User: The target is 23S rRNA (guanosine(2251)-2'-O)-methyltransferase RlmB from Chloroflexota.

Target sequence: MAPGPLARARRGPPRGTPHPQASQQHQPGPRFAAPKGQEWLYGRNAVRESLRARRRGFRRLLIARGGARSGVMQEILGTVRELSVPIEEVERVDLDGLTGGANHQGVCLLASQYPYLPMVELLRAPEHAFLLVLDSLQDPQNLGAVLRTAEAVSVTGVIMPEHRAAGVTPAVVNASAGAVEHVRVAQVVNLARTLDACKDAGVWVVGVEAAPGAQPLWNVRLDGSLALVVGSEGEGIRRLVLEKCDVVARLPLLGKVESLNAAVAAAVALYEVVRRRA

Starting minibinder: MTERERRRAIIEDLLRAAAAMLIAIIRDAVNRDGDGDGLSDDDREQLLRRAEEYFEWAEELARED

Structure prediction before any mutation:
């Protein structure tokens, strides 16, 4: 049973019909709701990097009327035109509603969802593995920062749990300045079992923790095929995950400085690897 | 990310990491009233050394721009 053409012809009144104003200041109108399987990316760098990576299907670009059209925006518009993606100018308030008040910088891109890879793809060339394993990071800002660093140092993959963690949402893409669009990311159900698979493939697994009695990070072997495990600032690495690490490296920052977050700990560990391999 | 953009991202990371190491040292010093549970002398020395190395590394990368 298909709806007849007349059902479409009876679309409701044009914009301007009054509606209740209670508590819905940033909700988008129905015409901007993302279809199933799609999401709105926002922010100039996030949108540009998603377009550069070309890993998603792109459907529609919204830009704020009267916004600046220099630098990053010129690149975005050029790429979208090249890909024949429709462009629509809208009012800034429409973008505010669409993004729930996030800093969209006048641009939103409707795209397919983040293309996670199967774990087997990250282990296809295990002799070259440089993996980052994130246990229980839930703050989009921290996750975005970590993913930006992971891209900058060319990790071969990032592994995160499917549950009890932020996924790669539009907020995370924005917080990474779009760097995550270039990163290979796997979501796994069980990190501990995944670490066993890494070890079976010959990957050295190092947990970064504030564990008393562990060797300092500066003294731990970090060469060869490697997976670095980082936990949340407050909870650290879960016990079952920590038990799967081949060695636990102590980082004296952890637990000593409030608000210094998992992103800084991940950066220190990653750059220690890069520093030694240089 | 372009090569130049990558270098800038690395510089920013190194400066942030070095700053975090120095903040840890400073906060430990503020608690110098003798609780005895602060950073060991060796930890403090290693954090300072790494902070200096990260600043030098960032400076070298900035010269390549």
């Amino acid at each position: 049973m298909a709806p007849g053409p007349l059902a479409r012809a009876r679309r409701g009144p044009p914009r301007g019909t009054p509606h209740p104003q209670a508590s819905q200041q940033h909700q988008p109108g129905p015409r901007f709701a993302a279809p199933k399987g799609q999401e709105w990316l926002y922010g100039r760098n996030a949108v540009r990097e998603s377009l550069r990576a070309r890993r998603r299907g792109f459907r529609r670009l919204l830009i704020a009327r009267g916004g600046a059209r220099s630098g990053v925006m010129q690149e975005i518009l050029g790429t979208v035109r090249e890909l024949s993606v429709p462009i629509e100018e809208v009012e800034r308030v429409d973008l505010d509603g669409l993004t729930g008040g996030a800093n969209h910088q006048g641009v939103c891109l409707l795209a397919s969802q983040y293309p996670y890879l199967p774990m087997v793809e990250l282990l296809r060339a295990p002799e070259h593995a440089f993996l980052l394993v994130l246990d229980s990071l839930q703050d989009p800002q921290n996750l975005g920062a970590v993913l930006r660093t992971a891209e900058a140092v060319s990790v071969t993959g990032v592994i995160m749990p499917e549950h009890r963690a932020a996924g790669v949402t539009p907020a995370v893409v924005n917080a990474s300045a779009g760097a995550v669009e270039h990163v290979r990311v796997a979501q796994v159900v069980n990190l501990a079992r995944t670490l066993d698979a890494c070890k079976d493939a010959g990957v050295w697994v190092v947990g970064v923790e504030a564990a008393p009695g562990a060797q300092p990070l500066w003294n731990v072997r970090l060469d060869g095929s490697l997976a670095l495990v980082v936990g949340s600032e407050g909870e650290g690495i879960r016990r079952l995950v920590l038990e799967k690490c081949d060695v636990v490296a102590r980082l004296p920052l952890l637990g000593k400085v409030e608000s210094l977050n998992a992103a800084v700990a991940a950066a220190v560990a990653l750059y220690e690897v890069v520093r030694r391999r240089a | 990310m372009t090569e130049r953009e990558r270098r800038r991202a690395i510089i920013e990371d190194l400066l942030r990491a070095a700053a975090a190491m120095l903040i840890a040292i400073i906060r430990d010093a503020v608690n110098r009233d003798g609780d005895g549970d602060g950073l060991s002398d060796d930890d403090r020395e290693q954090l300072l050394r790494r902070a200096e190395e990260y600043f030098e590394w960032a400076e070298e990368l900035a010269r390549e721009d």

Expert: All structures and binding outcomes here are computational predictions, not experimental measurements.

User: What do Leu47Ile and Arg50Tyr do to the binder?

Expert: In helix 2, Leu47 packs on target Leu253, while Arg50 lies against target Trp218 and salt-bridges Glu272. The mutant ranks far lower, with no reliable pose. Tyrosine cannot replace that charge pair, which may contribute. The starting design remains the template for further mutations.

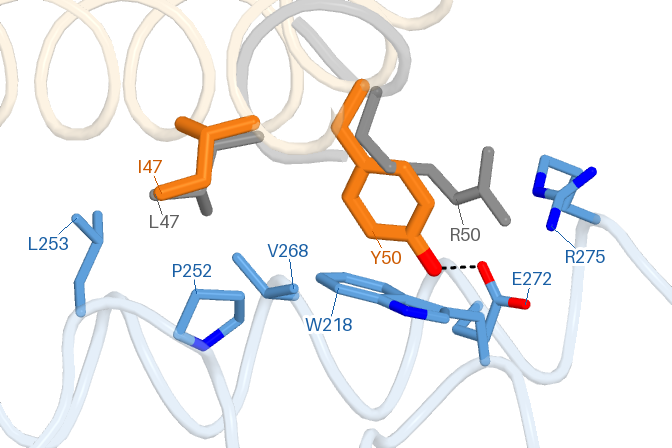
Arg50Tyr and Leu47Ile near target Trp218, Leu253 and Glu272, with old side chains gray, new ones orange and target residues blue. These views use one predicted model apiece and draw its polar contacts as dashes; some don't hold up in repeat predictions, and the text doesn't count them.

User: What about Glu12Val, Leu14Tyr and Glu53Trp?

Expert: Glu12 and Glu53 form salt bridges with target Arg148 and Arg275, respectively, and Leu14 touches target Tyr271. Predicted affinity is much lower, and placement is uncertain. Lost charges or added bulk could be responsible.

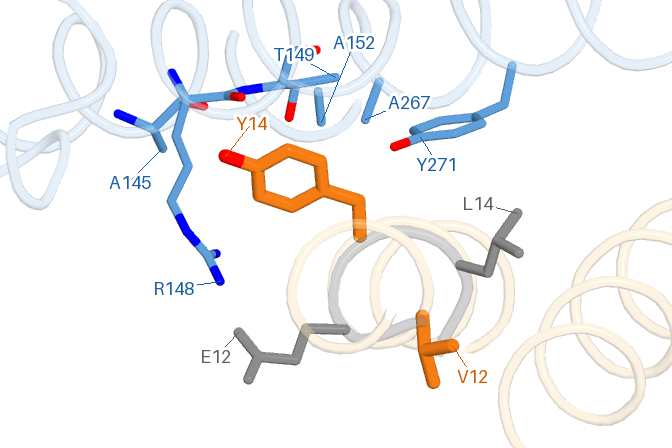
Leu14Tyr and Glu12Val overlaid on the template's pose, near target Arg148 and Tyr271.

User: And Glu5Trp, Arg6Val and Met21Val?

Expert: In helix 1, Glu5 pairs with target Arg48 and Arg52, Arg6 bonds to target Glu151, Ala152 and Ser154, and Met21 packs on target Val268. This is a large predicted loss. The binder shifts: Trp5 rests on target Arg48, Val6 has no steady partner, and Val21 only grazes the surface. Losing the polar network probably hurts.

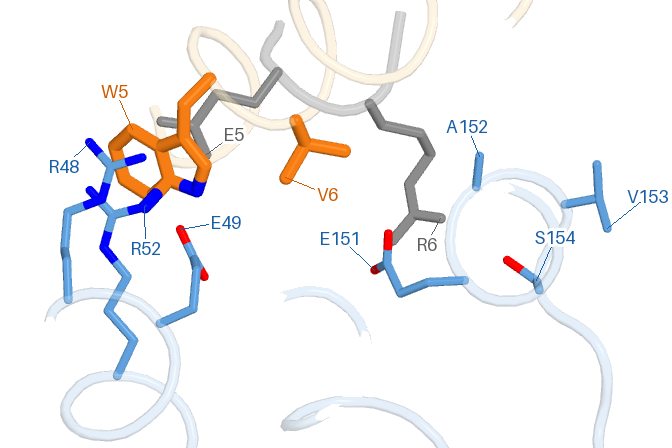
Glu5Trp and Arg6Val near target Arg48, Arg52 and Glu151.

User: How do Met21Arg and Ala24Val fare?

Expert: Met21 sits on target Val268, and Ala24 brushes target Leu253 and Val257. The mutant is expected to be a much weaker binder and has no dependable pose. This hydrophobic patch may tolerate charge or extra bulk poorly.

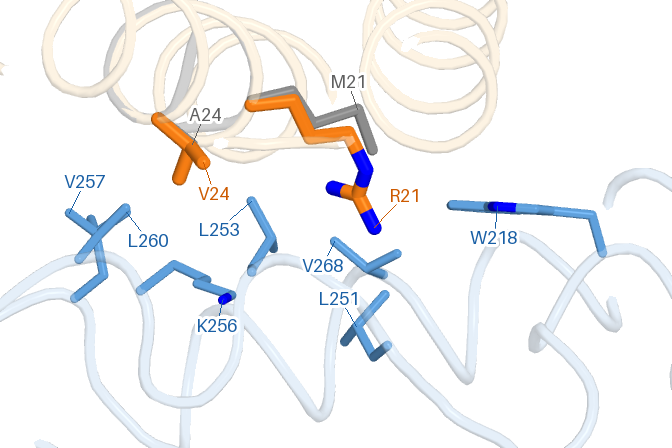
Met21Arg and Ala24Val overlaid on the template's pose, near target Leu253, Val257 and Val268.

User: What happens with Glu5Gly and Gln46Leu?

Expert: Glu5 bridges target Arg48 and Arg52, and Gln46 packs on target Trp218. The pair ranks lower. Leu46 preserves the packing, but Gly5 makes no lasting contact, so the missing salt bridges, or glycine loosening the helix, are the likelier causes.

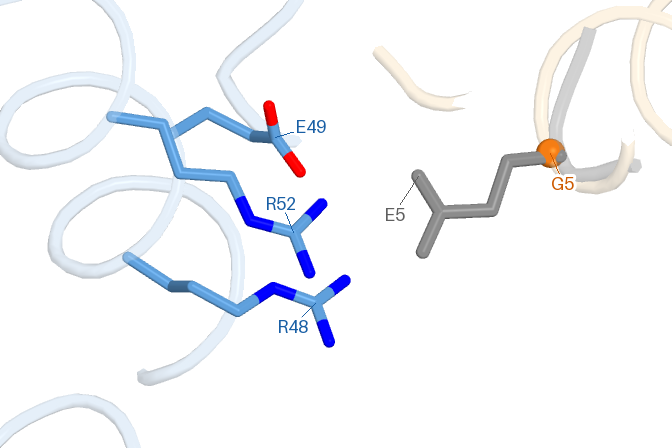
Glu5Gly near target Arg48, Glu49 and Arg52.

User: What of Met1Ile and Ala9Thr?

Expert: Met1, at the binder's tip, touches target Glu151, while Ala9 barely reaches target Arg148, Ala152 and Tyr271. Predicted affinity is higher, and this mutant becomes the template. Ile1 packs on target Glu49, Glu151, Ala179 and His182, with a backbone hydrogen bond to Glu49. Thr9 hydrogen-bonds to target Arg148 and packs there and on Ala152. Either closer fit could outweigh binder Arg6 losing its bond to the Ala152 backbone.

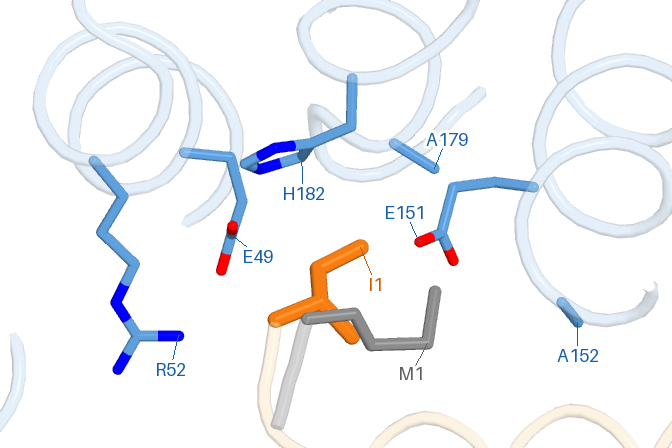
Met1Ile near target Glu49, Glu151, Ala179 and His182.

User: And Thr9Ala, Glu12Asp and Asp13Glu?

Expert: Thr9 and Glu12 engage target Arg148, while Asp13 hydrogen-bonds to target Thr149 and Tyr271. The result ranks far below the template. Ala9 and Asp12 lose steady contact. Glu13 picks up Arg148 and keeps Thr149, but loses the Tyr271 hydrogen bond. Side-chain reach seems to matter even when charge is conserved.

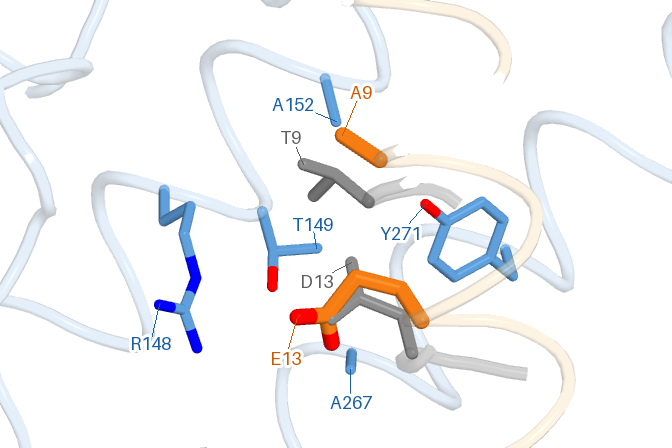
Asp13Glu and Thr9Ala near target Arg148, Thr149 and Tyr271.

User: What do Arg27Phe, Leu47Trp and Trp57His do?

Expert: Arg27 skims the target loop around Val257, Leu47 now touches target Pro252, and Trp57 covers target Tyr271, Val274 and Arg275. A much weaker binder is expected, with no trustworthy pose. Histidine may cover too little surface, or Trp47 may crowd the interface.

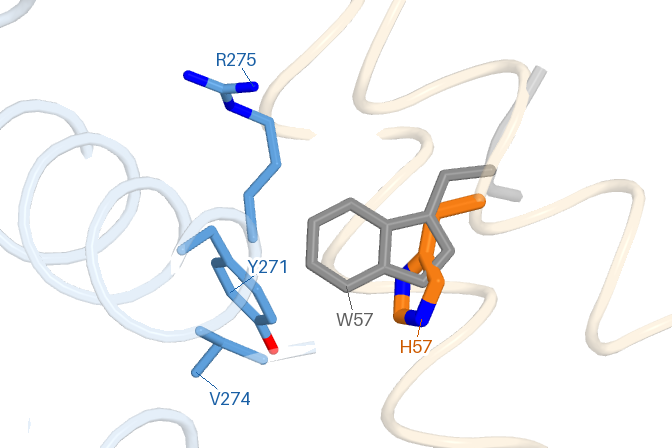
Trp57His overlaid on the template's pose, near target Tyr271, Val274 and Arg275.

User: How about Ile1His, Leu14Val and Leu39Val?

Expert: Ile1 nestles by target Glu49 and His182, Leu14 touches target Tyr271, and Leu39, in the binder's loop, touches target Lys256. Predicted affinity drops sharply. His1 adds hydrogen bonds and Val14 keeps its partner, but Val39 only brushes target Pro252, and binder Asp13 stops packing on target Thr149. Shorter side chains may loosen the fit, though the contacts hardly explain so large a drop.

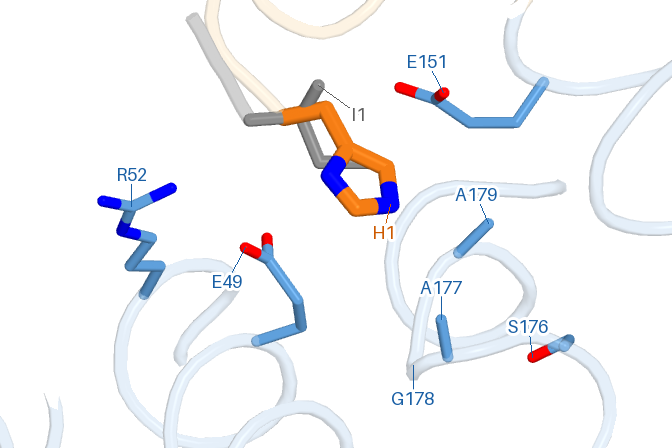
Ile1His near target Glu49, Glu151 and Ala179.

User: What about Ile10Gln, Glu53Tyr and Tyr54Phe?

Expert: Ile10 and Tyr54 pack on target Tyr271, Tyr54 also hydrogen-bonds to the target's Val268 backbone, and Glu53 pairs with target Arg275. The mutant ranks higher and is carried forward as the template. Gln10 and Phe54 retain the Tyr271 packing, Gln10 bonds to the target's Ala152 backbone, and Tyr53 lies against Arg275. Binder Ala17 and Ala24 also settle onto target Val268 and Leu253, respectively. Together these may outweigh the lost salt bridge and hydrogen bond.

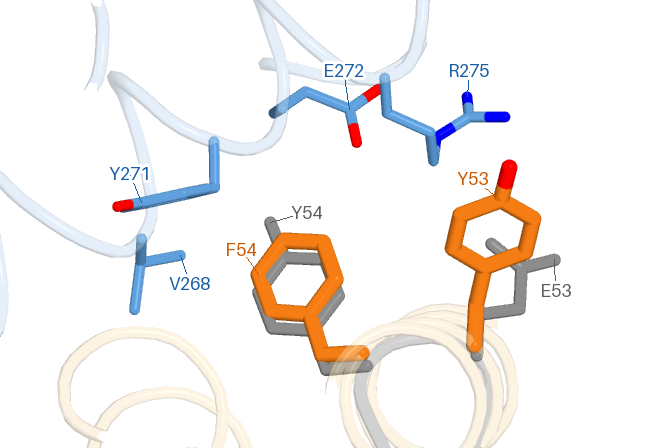
Tyr54Phe and Glu53Tyr near target Val268, Tyr271 and Arg275.

User: And Asp42Glu, Arg50Leu and Glu59Asp?

Expert: Asp42 and Glu59 have no steady target partners, whereas Arg50 packs on target Trp218 and Arg275 and pairs with Glu272. The predicted loss is large, and the pose is unresolved. Arg50Leu is the main suspect, since it alone replaces a contact residue.

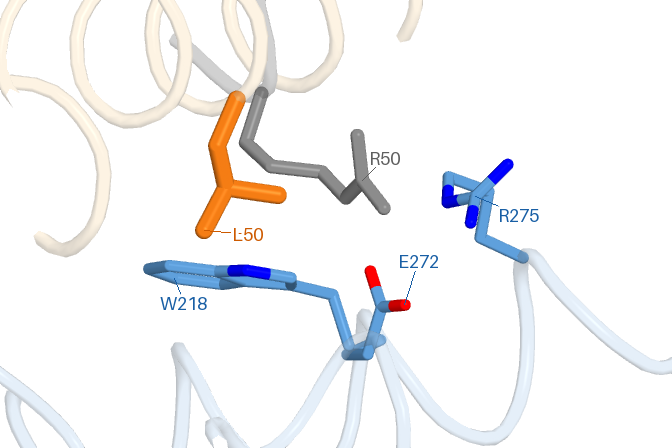
Arg50Leu overlaid on the template's pose, near target Trp218, Glu272 and Arg275.

User: How do Arg16Asp, Ala17Tyr and Asp43Val fare?

Expert: Arg16 sits near the like-charged target Arg148, Ala17 touches target Val268, and Asp43 salt-bridges target Arg250. This mutant ranks much lower. Asp16 finds no partner, Tyr17 spreads over target Val264, Ala267, Val268 and Tyr271, and Val43 loses the bridge. Binder Asp37, Leu39 and Leu47 lose contacts too, suggesting that the added packing cannot compensate for a loosened loop region.

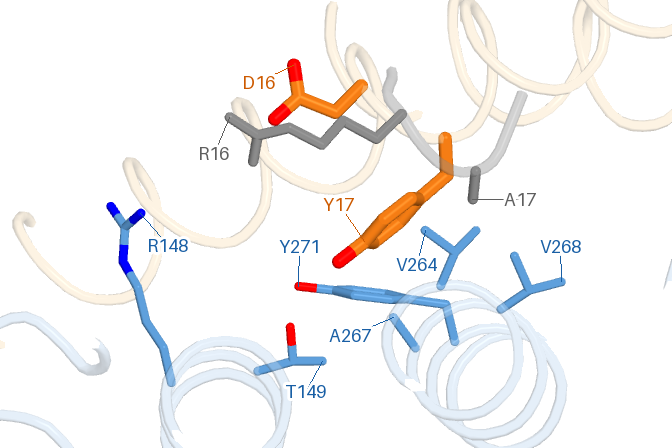
Ala17Tyr and Arg16Asp near target Arg148, Val268 and Tyr271.

User: What happens with Ala24Val and Arg50Leu?

Expert: Ala24 rests on target Leu253, and Arg50 links target Trp218, Glu272 and Arg275. Predicted affinity is far lower, with no convincing pose. Crowding at position 24 or the lost salt bridge could explain it, but neither mutation is tested alone.

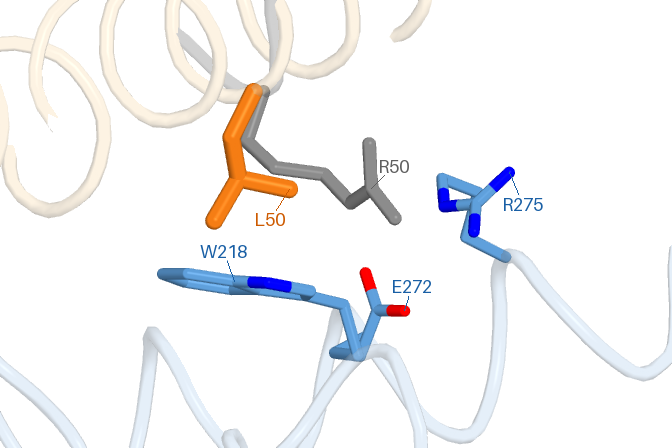
Arg50Leu superimposed on the template's pose, near target Trp218, Glu272 and Arg275.

User: And Ile25Val with Asp37Lys?

Expert: Ile25 has no steady target contact, and Asp37 makes a backbone hydrogen bond with target Lys256. Predicted affinity is essentially unchanged, so the template stays. Neither new residue holds a contact, suggesting that this loop bond is dispensable.

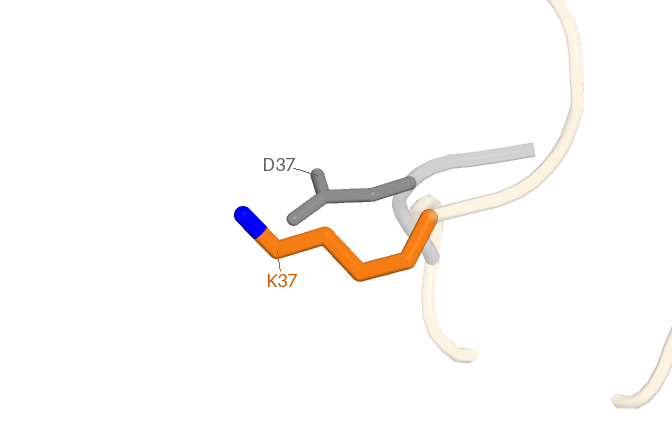
Asp37Lys, with no target residue close enough to draw.

User: Which design is best overall?

Expert: The one carrying Met1Ile, Ala9Thr, Ile10Gln, Glu53Tyr and Tyr54Phe ranks far above the start, with a confidently predicted interface.

Final sequence: ITERERRRTQIEDLLRAAAAMLIAIIRDAVNRDGDGDGLSDDDREQLLRRAEYFFEWAEELARED

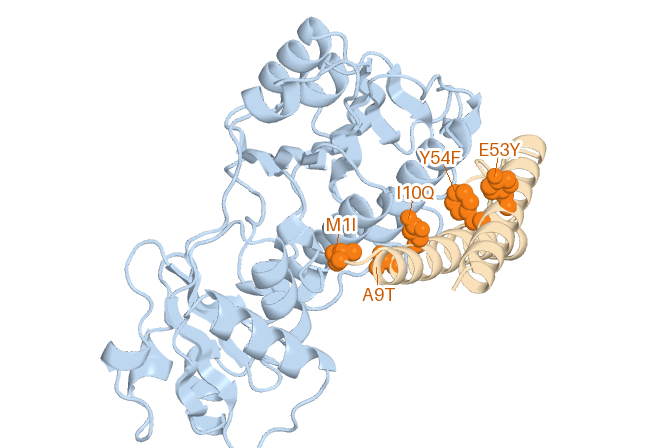
The final complex, with the target pale blue, the binder pale orange and changed side chains as orange spheres.

User: What does this target want from a binder?

Expert: The predictions favor well-matched polar groups along helix 1: Glu5 for target Arg48 and Arg52, Arg6 for target Glu151, Thr9 and Glu12 for target Arg148, Gln10 for the target's Ala152 backbone, and Asp13 for target Thr149 and Tyr271. Branched, hydrophobic Ile1 suits the tip.

In helix 2, they favor acidic Asp43 for target Arg250, long, basic Arg50 for target Trp218 and Glu272, and aromatic Tyr53, Phe54 and Trp57 over target Tyr271 and Arg275.

They argue against replacing Glu5 or Arg50, swapping the acid lengths at binder positions 12 and 13, enlarging Ala17 or Ala24, shortening Leu14 or Leu39, and putting charge at position 21. Because every mutant combines mutations, these individual preferences remain inferences.